Client: My target is a DUF2891 domain-containing protein from Bdelloidea, possibly just one domain of it, and my binder is a nanobody.

Target sequence: MYRRFASLALSCVHREYPNKIAHVLVSDSDAQPPRQLTPAFYGCFDWHSAVHGHWLLARLARIDTTLAAECREALGKSFTKEKLLDEVKYISSDQRQTFERPYGLAWFLQLATELDEWAQEEKEITAEKRI

Starting nanobody: QVQLQESGGGLVQAGGSLRLSCTTSGLTDSLLANSWFRQAPGEEREFVGAIFVVNGGTDYADSVKGRFTISRDNAKNTFYLQMNSLKTEDTAVYYCAALVLLGESFNVLRIYWGQGTQVTVSS

Co-folded model of the target and the binder:
């Protein structure tokens, strides 16, 4: 069951189209492909679903360690410093005050919490094995 | 070491105001956002609001919009939660948080938490 849910998320998190972006266009630079606008979260049809799909991958990898390598690889493609800095610039601009708010931002912060907890669990497992 | 320390919690009458402070130390140059969360007894932790470092943009949970304001003072490494028109439903432990961008790959995003400060709103 967990592998089926992971497969659904893996199938979409990096699939750019079809896609729905609802934002105010202030200039030509706002008329870009999803991957250019939100380079970390461009799949799964819309931004909210992409963020939730990444959260699901992180959660399932913690529950079923046989999924961890596949999920880590997918998360690593999305979570680079450059992509996340560009993402934060996009979602925090004045013209995006209604973009995916507040529901989507709460999920982004919950994703960050899940990743932090996963990293702490891996450190604890490593420490327990060193006796 | 990254440390966050909340202050300013306490007891306040419904309709009153309170300002929480969060002082940060040990942060590197990859701070993305400061945020406030809260947790009432027997409930899950709830997002309250955030301020993004890159442009000062803010966002709030619907339950607090128009009543709460987040601000940041870079010179003091401090950010604030101004809470106005408080309701008994706002009673909770309030946690500040820092969202930080670290290294590469899986652990690129990190969140650091303060220890919490109690806010009690009496009727």
């Amino acid at each position: 069951m967990y592998r089926r849910f992971a497969s659904l998320a893996l199938s979409c998190v990096h699939r750019e189209y079809p896609n729905k972006i609802a934002h105010v266009l202030v200039s030509d630079s706002d008329a870009q492909p999803p991957r250019q606008l939100t380079p970390a979260f461009y799949g799964c049809f819309d931004w909210h679903s992409a963020v939730h799909g990444h959260w699901l991958l992180a959660r399932l990898a913690r529950i079923d360690t046989t999924l961890a390598a596949e999920c880590r690889e997918a998360l690593g493609k999305s979570f680079t410093k450059e992509k996340l800095l560009d993402e934060v610039k996009y979602i925090s601009s004045d013209q995006r005050q209604t973009f995916e708010r507040p529901y989507g931002l709460a999920w982004f912060l919950q994703l960050a919490t899940e990743l932090d907890e996963w990293a702490q669990e891996e450190k604890e497992i490593t420490a327990e094995k060193r006796i | 070491q990254v440390q966050l320390q909340e202050s300013g919690g306490g007891l306040v009458q419904a309709g009153g105001s309170l300002r929480l402070s969060c002082t940060t130390s040990g942060l590197t140059d990859s701070l993305l956002a400061n945020s406030w969360f809260r947790q009432a007894p027997g409930e899950e932790r709830e997002f309250v609001g955030a301020i993004f470092v890159v442009n000062g943009g803010t966002d709030y949970a619907d339950s607090v919009k128009g009543r709460f304001t987040i601000s940041r003072d870079n010179a003091k490494n401090t950010f604030y939660l101004q809470m106005n028109s408080l309701k008994t439903e706002d009673t909770a432990v309030y946690y500040c948080a820092a969202l930080v961008l670290l290294g590469e790959s899986f652990n690129v995003l990190r969140i650091y938490w303060g220890q919490g400060t109690q806010v009690t709103v009496s009727s």

How does it sit?

Consultant: It has no reliably predicted position on the target. All structures and binding effects here are computed, so experiments could show something different. Numbering runs sequentially along each chain, without an antibody scheme. Each mutant is compared with the baseline, the best design so far.

Client: What about S30N+L32P+L109F, in the nanobody's CDR1 and CDR3?

Consultant: With no settled pose, the old residues have no known partners. Predicted stability is about the same, and the mutant remains unplaced, so the baseline stays.

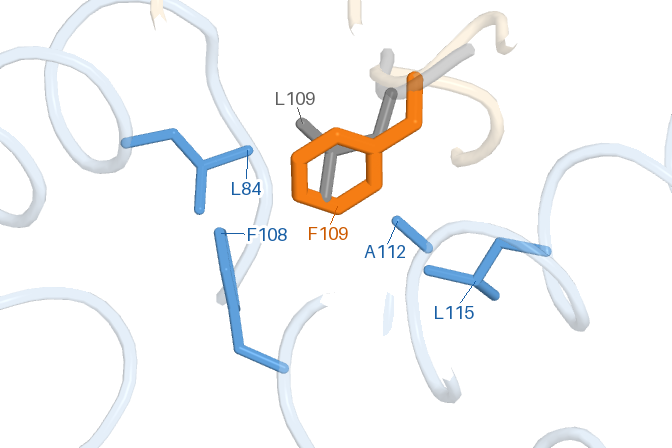
Binder change L109F (old side chain gray, new orange) with target L84, F108, A112 and L115 (blue). Only one of the repeated predictions is pictured each time, with dashes for its possible hydrogen bonds; the description keeps to bonds found in a majority of the models.

Client: And V54W+L101D+L109G, in CDR2 and CDR3?

Consultant: These also start without defined contacts. The mutant is predicted to destabilize the complex and is set aside. It has no dependable pose either, so contacts cannot explain why.

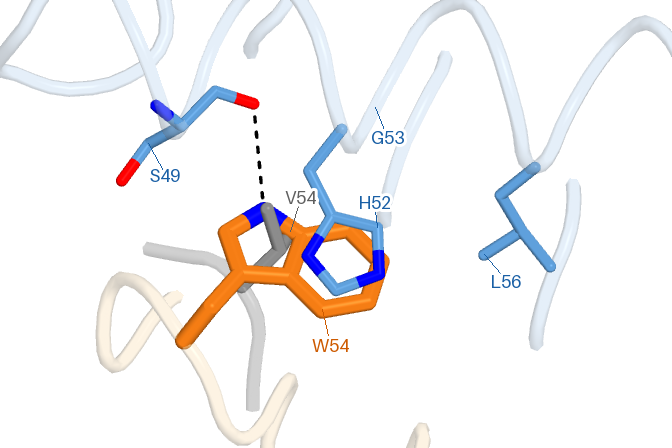
V54W with target S49, H52, G53 and L56, the old binder overlaid on the new pose.

Client: What does V54P do alone?

Consultant: This CDR2 valine has no established partner. Replacing it is predicted to stabilize the complex greatly, making this the baseline. A credible pose appears, with P54 against target S92 at the end of a helix. Proline restricts the backbone, so it may hold CDR2 in a shape that fits there.

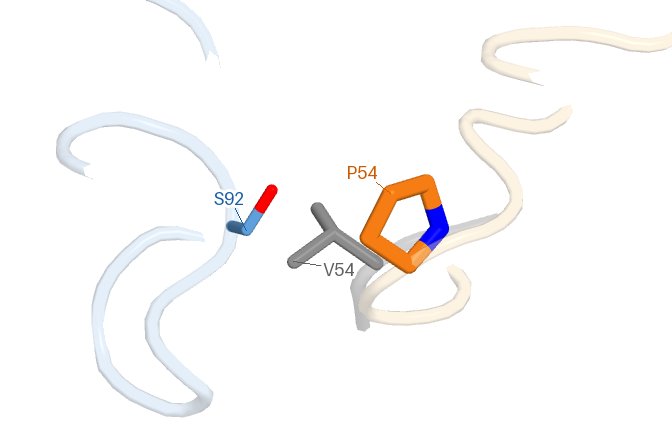
V54P with target S92, the old binder overlaid on the new pose.

Client: How about F52W+N55D, also in CDR2?

Consultant: F52 rests on target I91, S92 and L105. N55 hydrogen-bonds to the backbone of target I91 and S93, touches S92 and Q97, and bonds to Q97 through its own backbone. The pair is predicted to destabilize the complex severely, and the pose becomes uncertain. Tryptophan may be too bulky, and aspartate cannot donate hydrogen bonds as asparagine does. Either could be responsible.

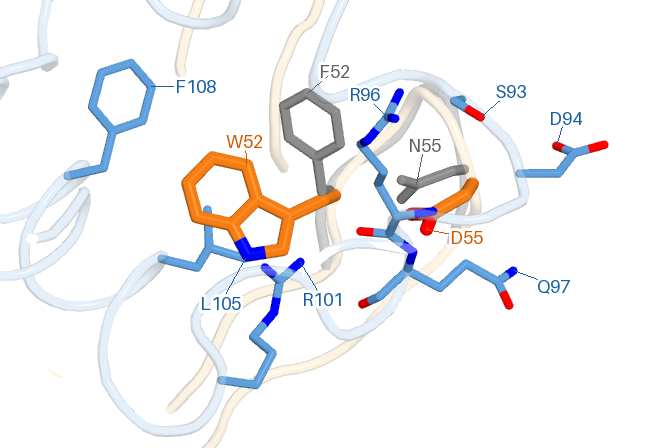
N55D and F52W with target S93, Q97, R101 and L105, the mutant overlaid on the earlier pose.

Client: And G57M+L99V+G103Q?

Consultant: G57 in CDR2 grazes target Q97, R101 and L105. In CDR3, L99 lies on target F108 and L109, while G103 brushes target K81. Strong destabilization is predicted, with no trustworthy pose. Replacing glycines could crowd the interface, and valine has less reach than leucine, but the effects cannot be separated.

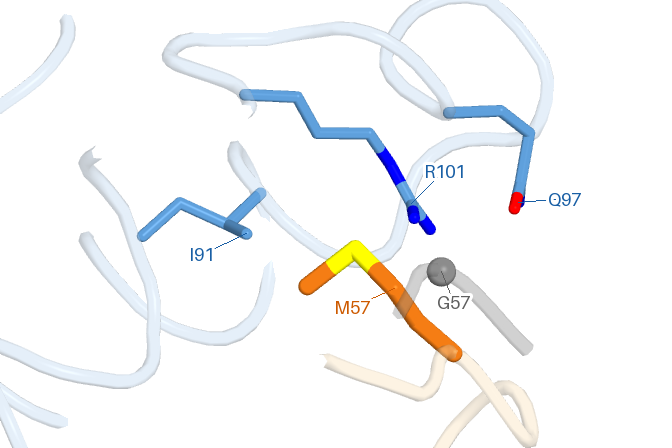
G57M with target I91, Q97 and R101.

Client: What if CDR3 takes L99G+G103L+L109V?

Consultant: Besides those contacts at 99 and 103, the nanobody's L109 touches target L84 and F108. This is predicted to destabilize the complex sharply, leaving its arrangement unclear. Trimming two leucines plausibly uncovers the hydrophobic surface around target F108, though G103L may also contribute.

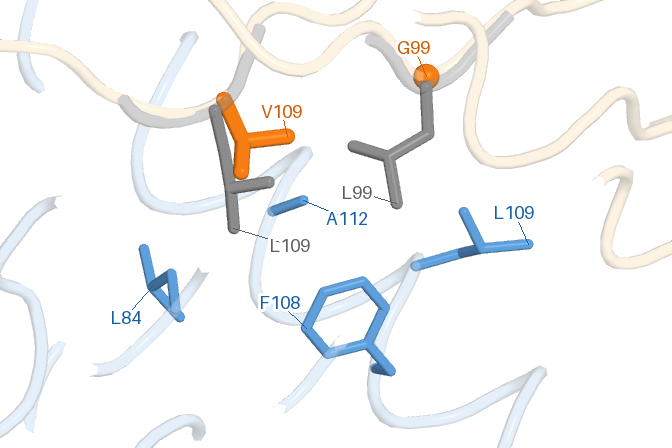
L109V and L99G with target L84, F108, L109 and A112.

Client: What happens with L32E+G103S+I111V?

Consultant: L32 in CDR1 meets target V88, G103 skims target K81, and I111 in CDR3 leans on target D116. The predicted result is a far less stable complex without a definite pose. A charge against nonpolar V88 could be costly, but it is only one of three candidates.

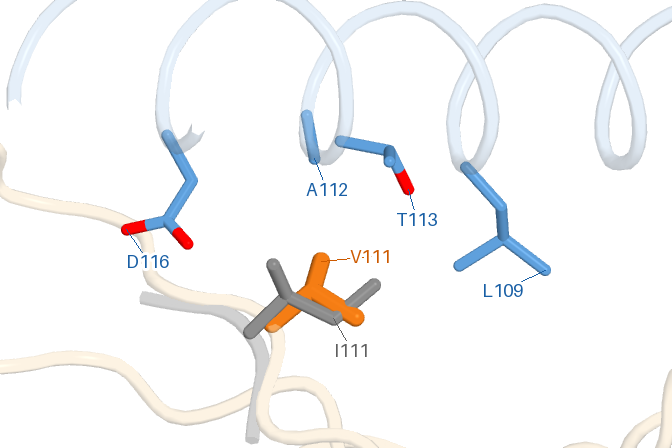
I111V with target L109, A112, T113 and D116.

Client: And F52I+L99R?

Consultant: F52 covers target I91, S92 and L105, and L99 covers target F108 and L109. Together the changes are predicted to destabilize the complex heavily, and the pose is lost. Arginine brings charge to a greasy patch, while isoleucine branches close to the backbone and may fit differently.

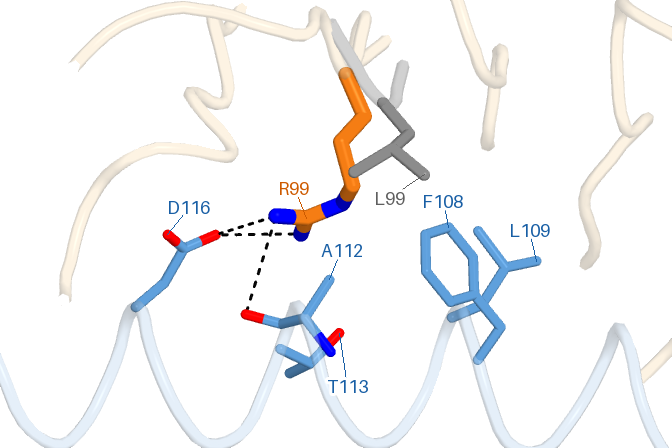
L99R with target F108, L109, A112, T113 and D116.

Client: What about P54V+L99V+S105N?

Consultant: P54 touches target S92, L99 touches target F108 and L109, and S105 in CDR3 has no lasting contact. A large destabilization is predicted, with no reliable placement. Undoing the proline that brought the pose about is a likely cause, although the other changes may add to it.

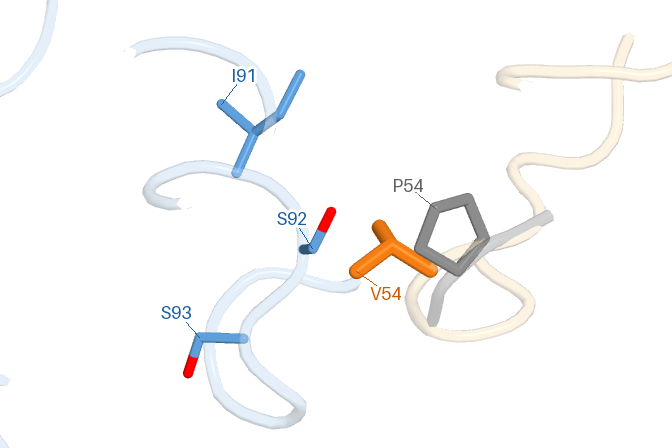
P54V with target I91, S92 and S93, the mutant overlaid on the earlier pose.

Client: How does F52M fare by itself?

Consultant: It replaces the ring lying on target I91, S92 and L105. Predicted stability is essentially unchanged, so the baseline stands. Methionine keeps I91 and L105 but lets go of S92. Meanwhile, binder N55 gains a hydrogen bond to the S92 backbone, and binder E104 reaches target K81. Position 52 apparently does not need an aromatic ring.

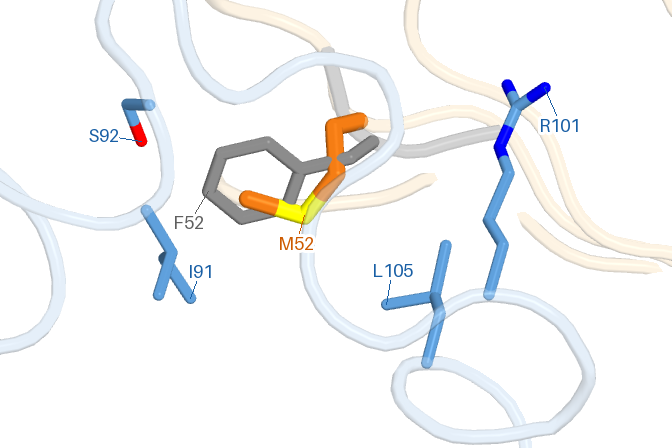
F52M with target I91, S92, R101 and L105.

Client: And S35N+P54K+I111K?

Consultant: S35 in CDR1 sits against target L109, P54 against target S92, and I111 against target D116. The mutant is predicted to destabilize the complex drastically and has no convincing pose. Lysine might in principle pair with D116, but losing the proline or enlarging residue 35 could outweigh that.

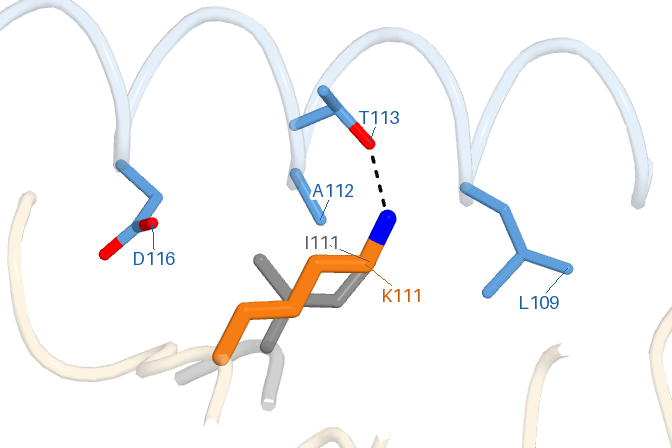
I111K with target L109, A112, T113 and D116.

Client: What about N55I alone?

Consultant: N55 bonds to the backbone of target I91 and S93 and also contacts S92 and Q97. This single change is predicted to destabilize the complex greatly, and the pose falls away. Isoleucine's side chain cannot hydrogen-bond, which suggests the amide anchors CDR2 where the target helix turns into a loop.

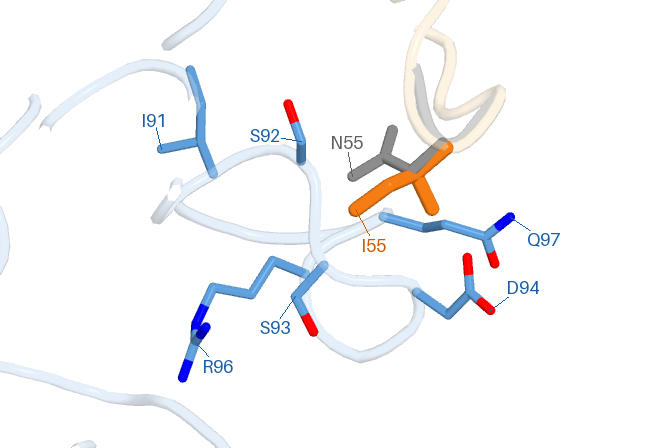
N55I with target I91, S92, S93 and Q97, the mutant overlaid on the earlier pose.

Client: And F52L+G103I?

Consultant: F52 contacts target I91, S92 and L105, while G103 only just reaches target K81. The pair is predicted to stabilize the complex and becomes the baseline. L52 keeps I91 and L105, and the backbone of I103 hydrogen-bonds to K81. Binder F47 picks up target Q110 and binder V108 picks up target L85, while binder L109 leaves target L84 and F108. CDR3 seems to settle differently, perhaps because isoleucine stiffens it, but neither change can take sole credit.

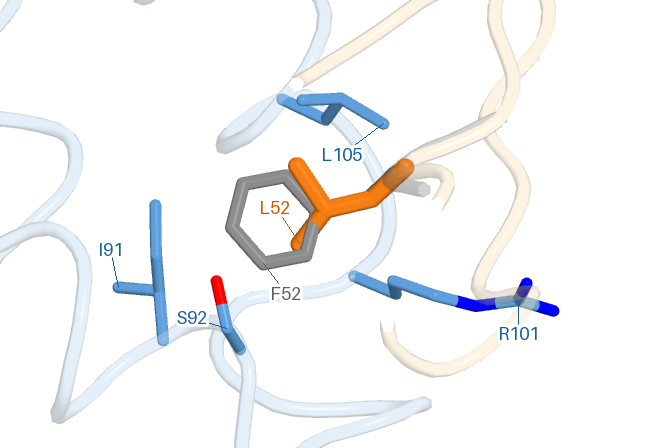
F52L with target I91, S92, R101 and L105.

Client: What does S35R+G56R do?

Consultant: S35 touches target L109, and G56 in CDR2 lightly meets target Q97. The prediction is a much less stable complex with no clear pose. Both positions may lack room for a long, charged side chain, and target L109 offers no opposite charge.

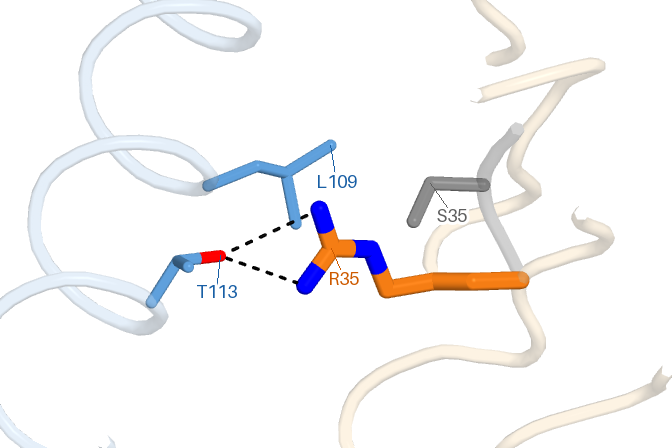
S35R with target L109 and T113.

Client: How about L31D+L99V+F106Y?

Consultant: L31 in CDR1 and F106 in CDR3 make no consistent contact, while L99 rests on target F108 and L109. These changes are predicted to destabilize the complex substantially, though a pose survives. D31 and Y106 still have no steady partners, and V99 shifts to target L109 and A112. Binder L32 gains target F108, and binder R110 forms a salt bridge with target D116. However, binder F47, L101 and V108 lose target Q110, V88 and L85, respectively. The shorter residue at 99 may unsettle the packing, but it is not isolated.

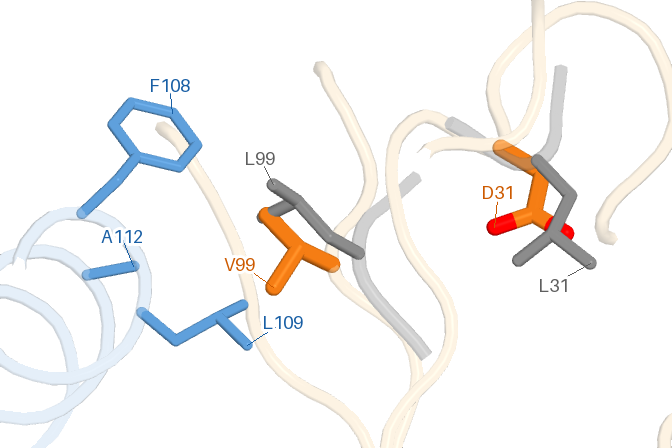
L99V and L31D with target F108, L109 and A112.

Client: And A33I+L102N+F106Y?

Consultant: A33 in CDR1 scarcely reaches target L109, and L102 and F106 in CDR3 have no regular partners. The mutant is predicted to stabilize the complex and becomes the baseline. I33 now presses on target F108 and L109, while N102 and Y106 still make no steady contact. Binder F47 loses target Q110, L52 loses target L105, and D59 loses a hydrogen bond to the backbone of target A106. Better filling of the hydrophobic patch by I33 is a plausible reason, although all three changes arrive together.

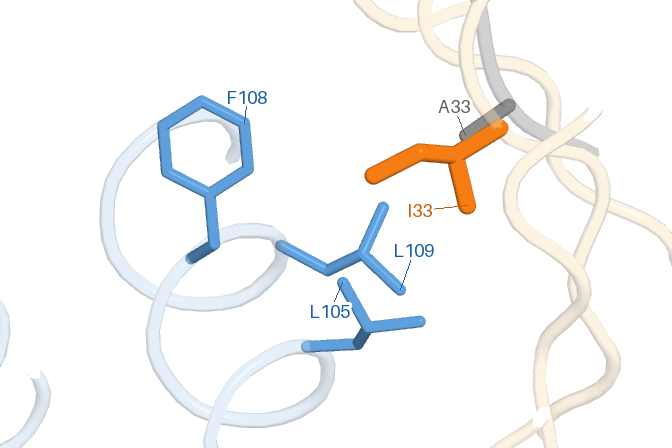
A33I with target L105, F108 and L109.

Client: Which design is best overall?

Consultant: That one, carrying A33I+F52L+V54P+L102N+G103I+F106Y. Its complex is predicted to be far more stable than the starting one, with moderate confidence in the interface.

Final nanobody: QVQLQESGGGLVQAGGSLRLSCTTSGLTDSLLINSWFRQAPGEEREFVGAILVPNGGTDYADSVKGRFTISRDNAKNTFYLQMNSLKTEDTAVYYCAALVLNIESYNVLRIYWGQGTQVTVSS

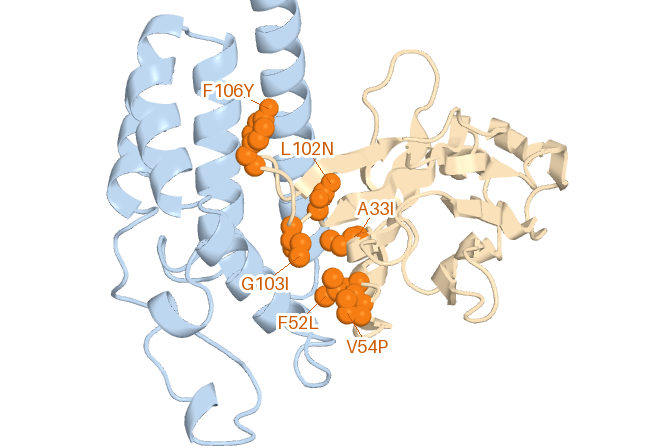
The final complex, with the target pale blue, the binder pale orange and side chains that differ from the start as orange spheres.

Client: So what does this target want from a binder?

Consultant: The predictions favor hydrophobic cover for two helices and hydrogen bonds along the loop between them. On one helix, target L85, V88 and I91 take aliphatic side chains: binder I103, L32 with L101, and L52, respectively. On the other, binder I33 and L99 cover target F108, while I33 and framework F37 and F47 cover target L109. Binder A50 meets target L105, W113 meets target T113, and R110 supplies a positive charge for target D116.

Near the loop, the clearest predicted preferences are proline at binder 54, against target S92, and asparagine at 55, bonding to the target backbone. Binder D59 also bonds to the backbone of target Y103, G104 and L105. Position 52 accepts phenylalanine, methionine or leucine.

The predictions argue against giving up P54 or N55. Less certainly, since the evidence comes from combined changes, they disfavor shortening L99, putting charge at binder 32 or 99, and enlarging the small residues at 35, 56 and 57.